# Shaping a minibinder to the strands of an archaeal protein

A binding site built mostly from beta strands poses a mixed chemical problem. Its oily side chains need covering, while its charges and exposed backbone groups need new partners if a binder displaces their water. The archaeal UPF0212 protein EF808_07920 presents such a surface, and here a 72-residue minibinder has to fit it.

Target sequence: MNYLVVLEVPVVLRNVGTRDDAANIAISQVGKKLKRVNLEYVKIDIGASQCPMCSGLFSSAFVVGKMGLVGVYLTMKVFNAENEKHAENIAKSSIGRALKDVPLKTYDIERLKE

Starting binder: MKPKYLLLILDPNGGPFALPADSKEEAKERYEGILKMMTKEEVKEFRKAMKKHHTSAYVYDVENDKFIEIEQ

Structure prediction before any mutation:
């Protein structure tokens, strides 16, 4: 069975001045790490959620002082998994190998049609 | 998937930073985990800048629409 697994990764950046710069740098850094282990097919997104305070949409990218915080979402297709938990374990193992020592949180798992 | 909780950092003039969590405890742990990715000097600078810009971290209970401030 094939699954779409979405993992969330917090990224901390130094010497960034704007949310756009923080987001772009986070995507570039994560993308380079994924490419090194042939995971460049993994989709990289910055989280977008409805603001509970203002009803607007926002990107999960924040800058205060010169520190940036970025919530990065990684979407991986996992082929030939036995079940949802197996797919989750494959995704965490593969992406964890690329990103090393970064906390990975499962955000969503969806079974794909064949 | 709709998360039950969010770690939120709210800025009066900018969009909020949000990370999903499955419990109040996990949201707080995620905030502390972010701080642990910094040096002690960086944490001091971060907290100082947060205070200067009137920015706070919260656990947001999505289901109950309730904000719980995370103490610095």

All structures and binding outcomes here are computed, not measured.

In the starting model, the binder's second strand lies against the target's F58, S60, F62 and E8. Its first helix meets the target's P10, V12 and K105, and its second helix covers the target's V64. Mutations are always in the binder, and each variant is built on and compared with the best design so far.

## The central strands and second helix

Is L to F at position 19 better, worse or the same for binding?

Prediction: Far worse. L19, on the second strand, rests against the target's E8. With phenylalanine, the binder has no reliable placement on the target. The rigid ring may be too bulky, but there are no dependable contacts to check.

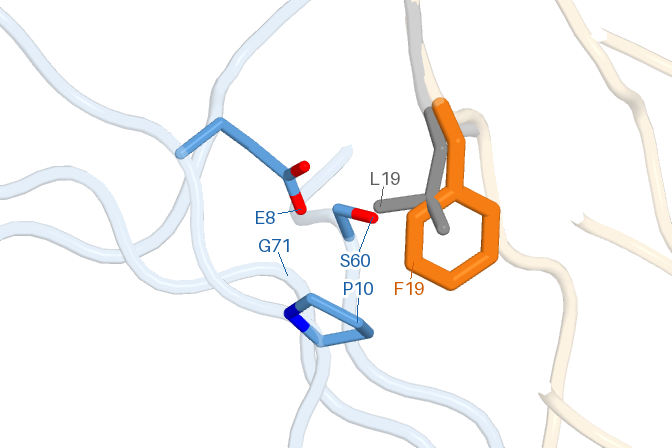
L to F at position 19, laid onto the earlier pose, with the old side chain gray, the new one orange and target E8, P10, S60 and G71 blue. Dashes in these pictures mark polar contacts in a single prediction; the description keeps to bonds found in a majority of the models.

Does F to L at position 46 improve binding, or is it a liability?

Prediction: It's a serious liability. F46 reaches from the second helix to the target's V64 and L69. Leucine only grazes target V64 and M67, and binder M50 loses its hold on target F62 and V64. In this design, the ring seems to support the surrounding hydrophobic cluster.

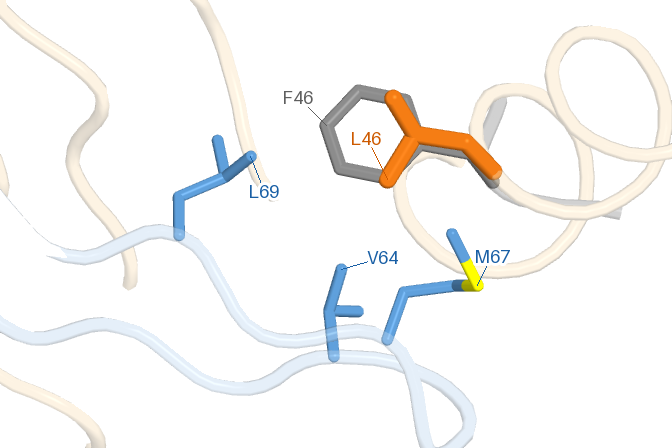
F to L at position 46, with target V64, M67 and L69.

Does I to V at position 9 make the binder stickier?

Prediction: No, much less sticky. Both side chains reach from the first strand to the target's F62, so the contacts don't explain the drop. Valine is one carbon smaller and may fill the space less snugly.

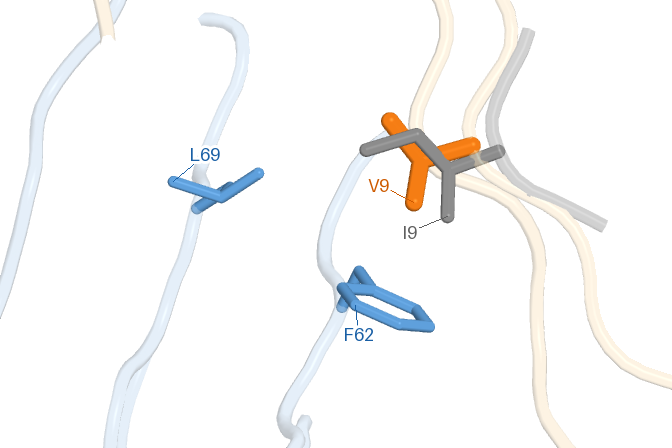
I to V at position 9, with target F62 and L69.

Is F to W at position 46, together with A to M at position 49, better, worse or the same?

Prediction: Far worse. Both original residues touch the target's V64, with F46 also reaching target L69. Once both are enlarged, no trustworthy bound arrangement emerges. Crowding is plausible, though neither mutation can be blamed alone.

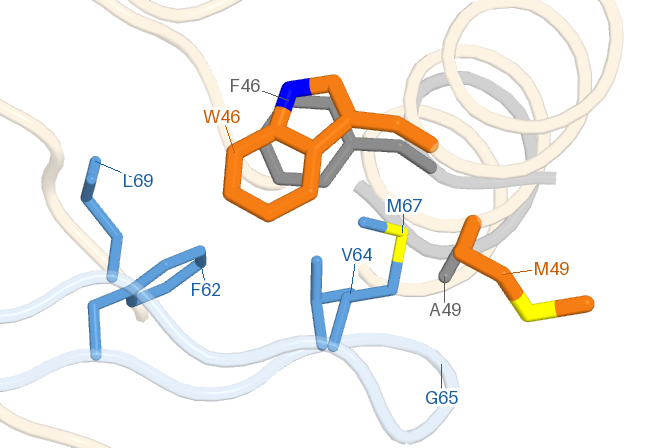
F to W at position 46 and A to M at position 49, with target F62, V64, M67 and L69.

## The charged patch and flanking strands

Does R to M at position 30 help binding or hinder it?

Prediction: It hinders binding. R30, on the first helix, forms a salt bridge with the target's E8 and lies against its K105. Methionine keeps the packing but has no charge to pair with glutamate, which probably accounts for the loss.

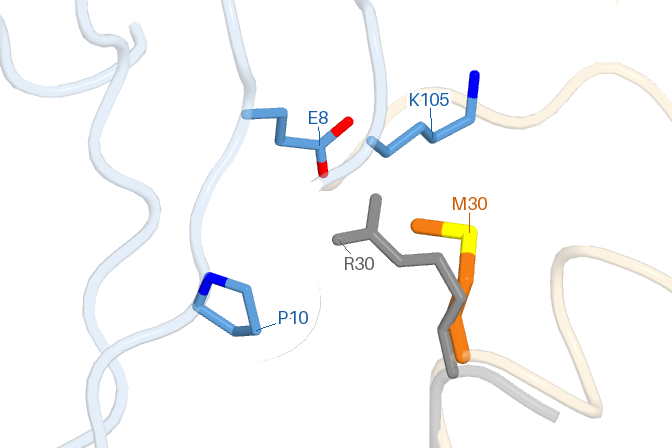
R to M at position 30, with target E8, P10 and K105.

Do I to T at position 9 and E to D at position 26 make the binder stickier?

Prediction: No, less sticky. T9 still touches the target's F62. On the first helix, the shorter D26 keeps the salt bridge to target K105 but stops packing against it. Binder I34 also loses target L69, and binder T55 loses target F62. Either mutation could be responsible.

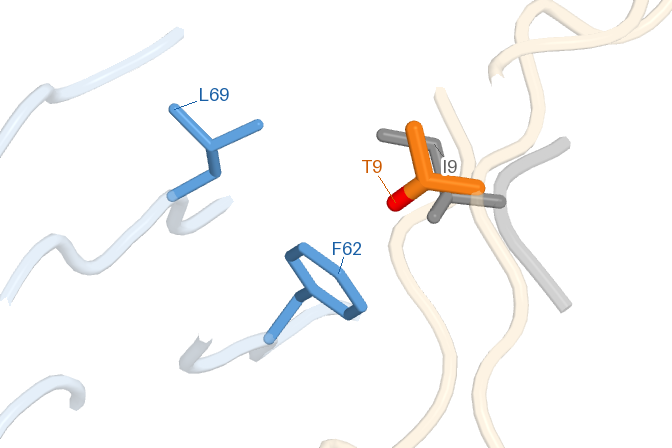
I to T at position 9, with target F62 and L69.

Is F to L at position 67 better, worse or the same as the best design so far?

Prediction: About the same. F67, on the fourth strand, sits against the target's loop residues P52 and M53. Leucine makes no lasting contact, suggesting that this packing contributes little. The starting design stays in place.

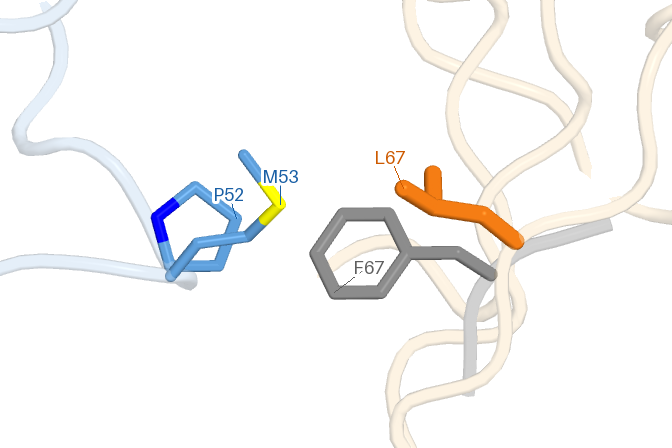
F to L at position 67, with target P52 and M53.

## The second strand and the hydrophobic face

Does G to Q at position 14 improve binding, or is it a liability?

Prediction: It improves binding. G14, on the second strand, merely brushes the target's R19. Glutamine lies against target F62 and hydrogen bonds to the backbone of target V63, a good use for a short carbon chain tipped with an amide.

Elsewhere, binder L8 gains target P52, while binder A18, I34 and M50 lose their packing with target F58, L69 and F62, respectively. The gains apparently outweigh the losses, and Q14 is carried forward.

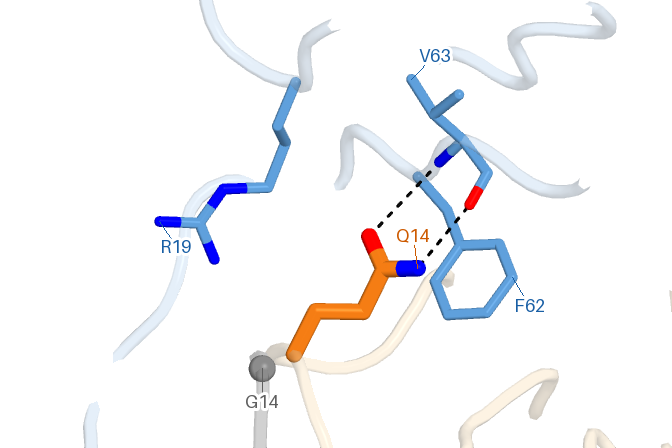
G to Q at position 14, with target R19, F62 and V63.

With Q14 in place, does F to L at position 46 make the binder stickier?

Prediction: No, less sticky. Phenylalanine now spans the target's V64, M67 and L69, whereas leucine reaches only M67. Binder L8, P16 and M50 also lose target P52, C51 and V64, respectively. Thinner hydrophobic coverage is a likely cost.

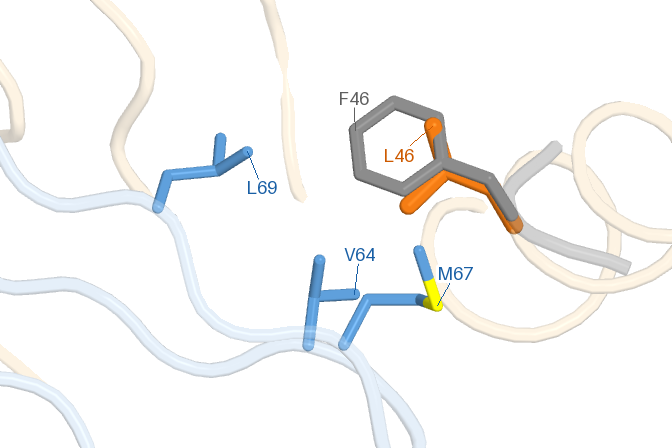
F to L at position 46, with target V64, M67 and L69.

Is I to M at position 34, paired with F to Y at position 67, better, worse or the same?

Prediction: Worse. I34, on the first helix, lightly touches the target's P10, V12 and L69, and F67 covers its P52 and M53. Neither replacement holds a steady contact. The binder shifts, and its L8 and P16 lose target P52 and C51. The two mutations' effects cannot be separated.

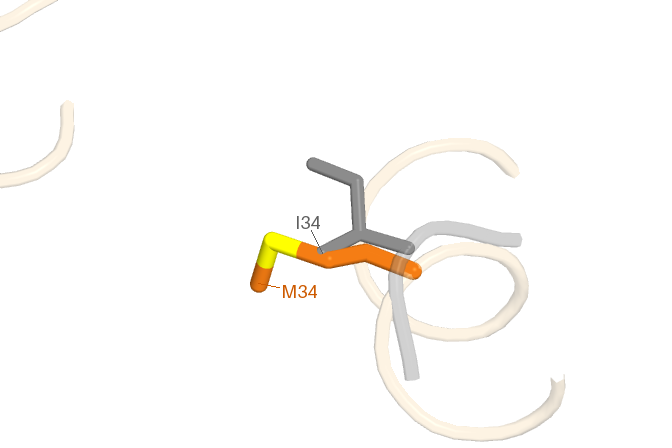
I to M at position 34, with the old binder laid onto the new pose and no target residue close enough to draw.

Is P to S at position 20 an improvement or a liability?

Prediction: An improvement. P20, on the second strand, rests on the target's E8 and Y107. Serine keeps the Y107 contact and hydrogen bonds to E8 through both backbone and side chain. Proline has neither a backbone NH nor a hydroxyl, so supplying donors beside a carboxylate probably explains the gain.

Binder R30 also gains a hydrogen bond to the backbone of target E8, and binder H53 settles against target V64. S20 joins Q14 in the best design so far.

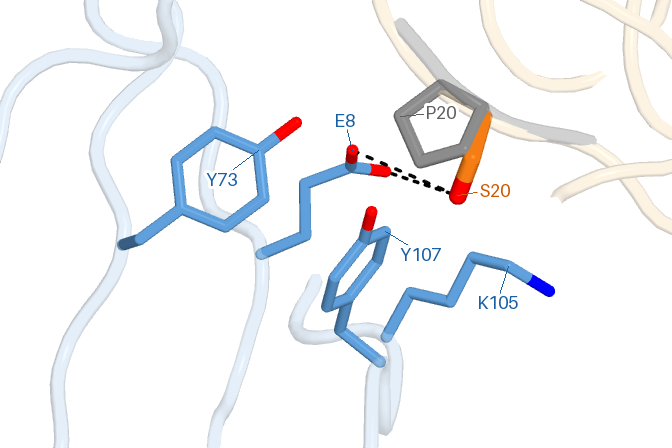
P to S at position 20, with target E8, Y73, K105 and Y107.

With Q14 and S20 in place, does F to L at position 46 make the binder stickier?

Prediction: No, about equally sticky. Leucine trades packing on the target's V64, M67 and L69 for glancing contact with the first two, and binder H53 loses target V64. Perhaps the hydrogen bonds from S20 make the design less dependent on this patch. F46 stays, but a mutation's cost can evidently change with its background.

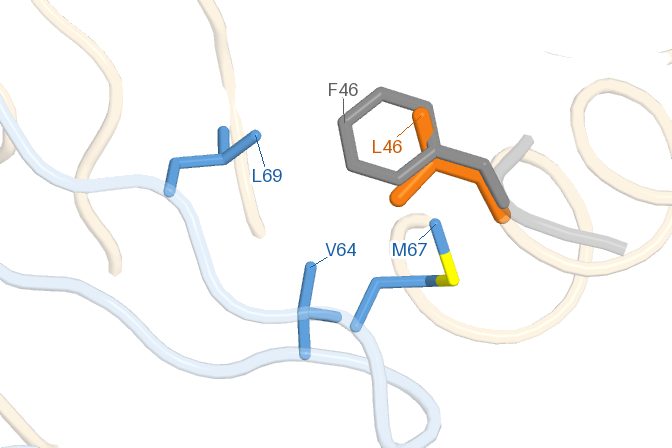
F to L at position 46, with target V64, M67 and L69.

Is F to Q at position 46 better, worse or the same?

Prediction: Far worse. Glutamine keeps the target's M67 and hydrogen bonds to its V64 backbone, but gives up the ring's packing on V64 and L69. Binder A49 loses target V64, although binder I34 regains target L69. A new hydrogen bond seems poor compensation for putting a polar amide in an oily patch.

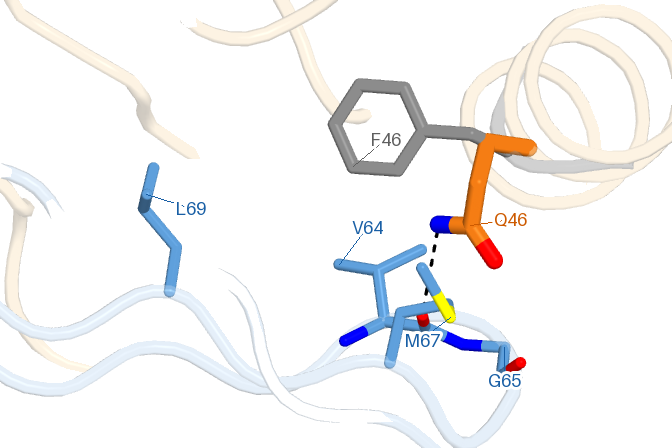
F to Q at position 46, with target V64, G65, M67 and L69.

## The N-terminus and the strand edge

Do M to N at position 1 and P to S at position 16 improve binding, or are they a liability?

Prediction: They improve binding. M1 only skims the target's Y107 and D108, while N1 packs against both and hydrogen bonds with Y107. On the second strand, P16 touches target C51 and F58. Serine keeps F58, hydrogen bonds to the backbone of target S59 and pairs backbone to backbone with target A61.

Binder Q14 now uses its own backbone to bond with target V63, and binder A18 and M50 recover target F58 and F62. Binder D11 loses target F62, and binder R30 loses its bond to the target's E8 backbone. Removing proline may let the strands pair more fully, but neither mutation is tested alone. Both are carried forward.

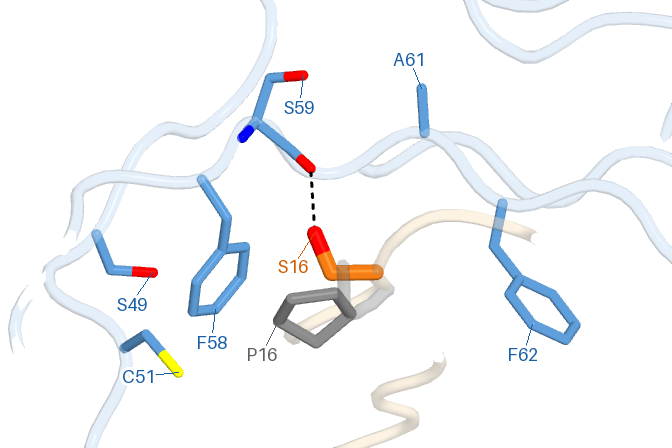
P to S at position 16, with target C51, F58, S59 and A61.

Does S to L at position 16 make the binder stickier?

Prediction: No, about equally sticky. Leucine gives up the hydrogen bond to the target's S59 and picks up its C51, keeping the F58 contact and A61 backbone pairing. Binder A18 loses target F58. The backbone may matter more here than the side chain, and S16 stays.

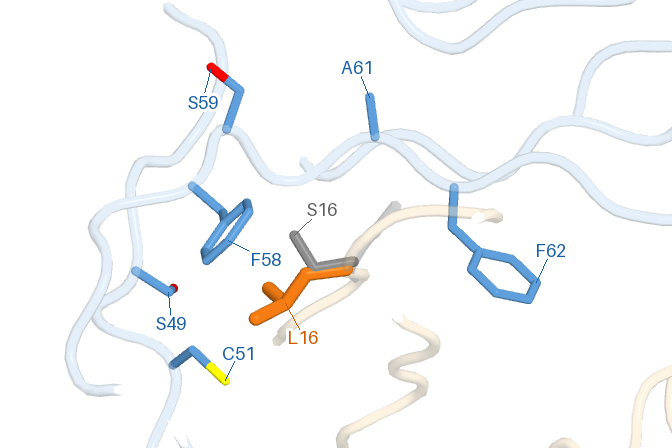
S to L at position 16, with target C51, F58, S59 and A61.

Is Q to K at position 14, combined with S to A at position 16, better, worse or the same?

Prediction: About the same. Like glutamine, K14 lies against the target's F62 and pairs with its V63 backbone. A16 keeps target F58 and A61 but loses the bond to target S59. This again fits an interaction carried largely by backbone. Neither mutation is kept.

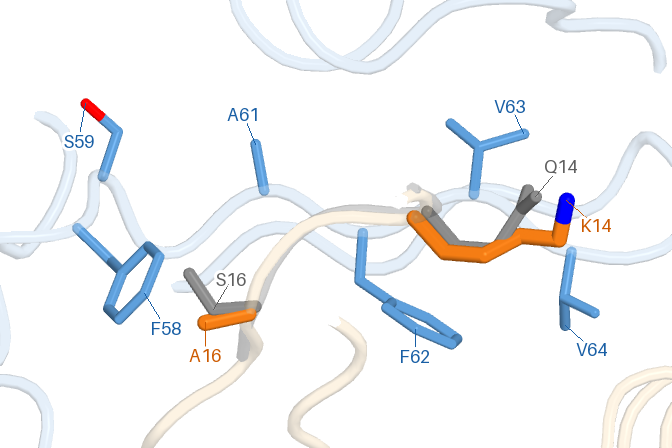
Q to K at position 14 and S to A at position 16, with target F58, S59, A61, F62 and V63.

Does G to N at position 15 improve binding, or is it a liability?

Prediction: Neither; it's about neutral. G15 grazes the target's R19, A61 and F62, while asparagine packs against F62. Binder L6, D11 and E42 gain target S49, F62 and M67, respectively. However, binder Q14 loses target F62, and the backbone pairing with target V63 and A61 disappears. The changes may cancel out, and G15 stays.

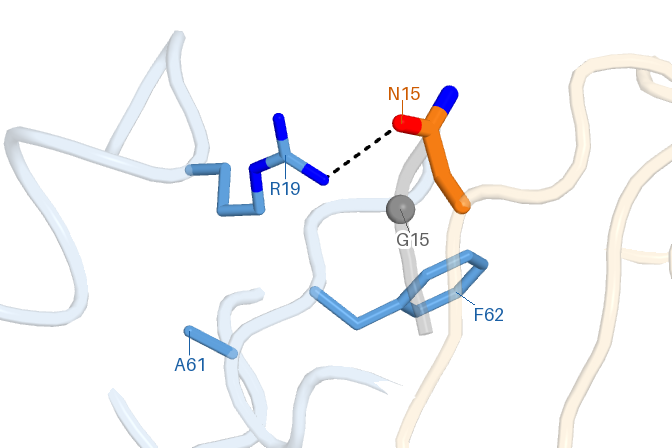
G to N at position 15, with target R19, A61 and F62.

## The whole interface

The best design overall carries M to N at position 1, G to Q at position 14, and P to S at positions 16 and 20. It is predicted to bind far better than the start, with a confidently modelled interface.

Final binder: NKPKYLLLILDPNQGSFALSADSKEEAKERYEGILKMMTKEEVKEFRKAMKKHHTSAYVYDVENDKFIEIEQ

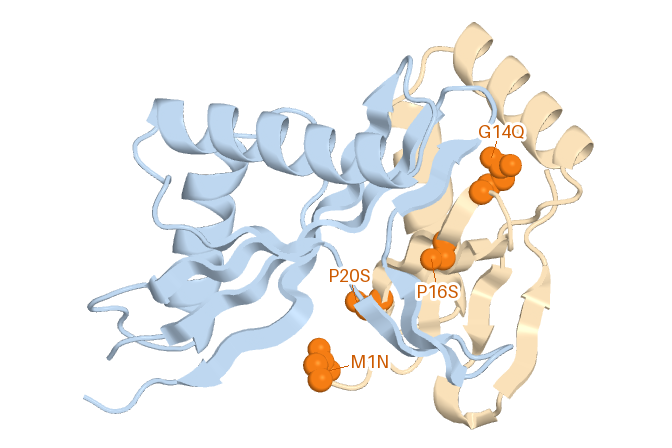
The final complex, with the target pale blue, the binder pale orange and side chains that differ from the start as orange spheres.

The predictions favor a second strand that can hydrogen bond to the target. That means serine at binder position 20 facing target E8, and a long side chain such as glutamine at 14 against target F62. At 16, serine, leucine and alanine all allow backbone pairing with target A61. Asparagine at 1 engages target Y107, though its separate contribution is unknown.

Around that strand, the predictions favor keeping binder I9 against target F62, and binder L19 and the positively charged R30 against target E8. Position 46 calls for a hydrophobic side chain over target V64 and L69, with phenylalanine the dependable choice and leucine tolerated only once S20 is present. Position 67 can spare its ring.

The choices they discourage are proline at 20 and possibly 16, a smaller residue at 9, phenylalanine at 19, loss of the charge at 30, a polar amide at 46, and enlarging 46 and 49 together.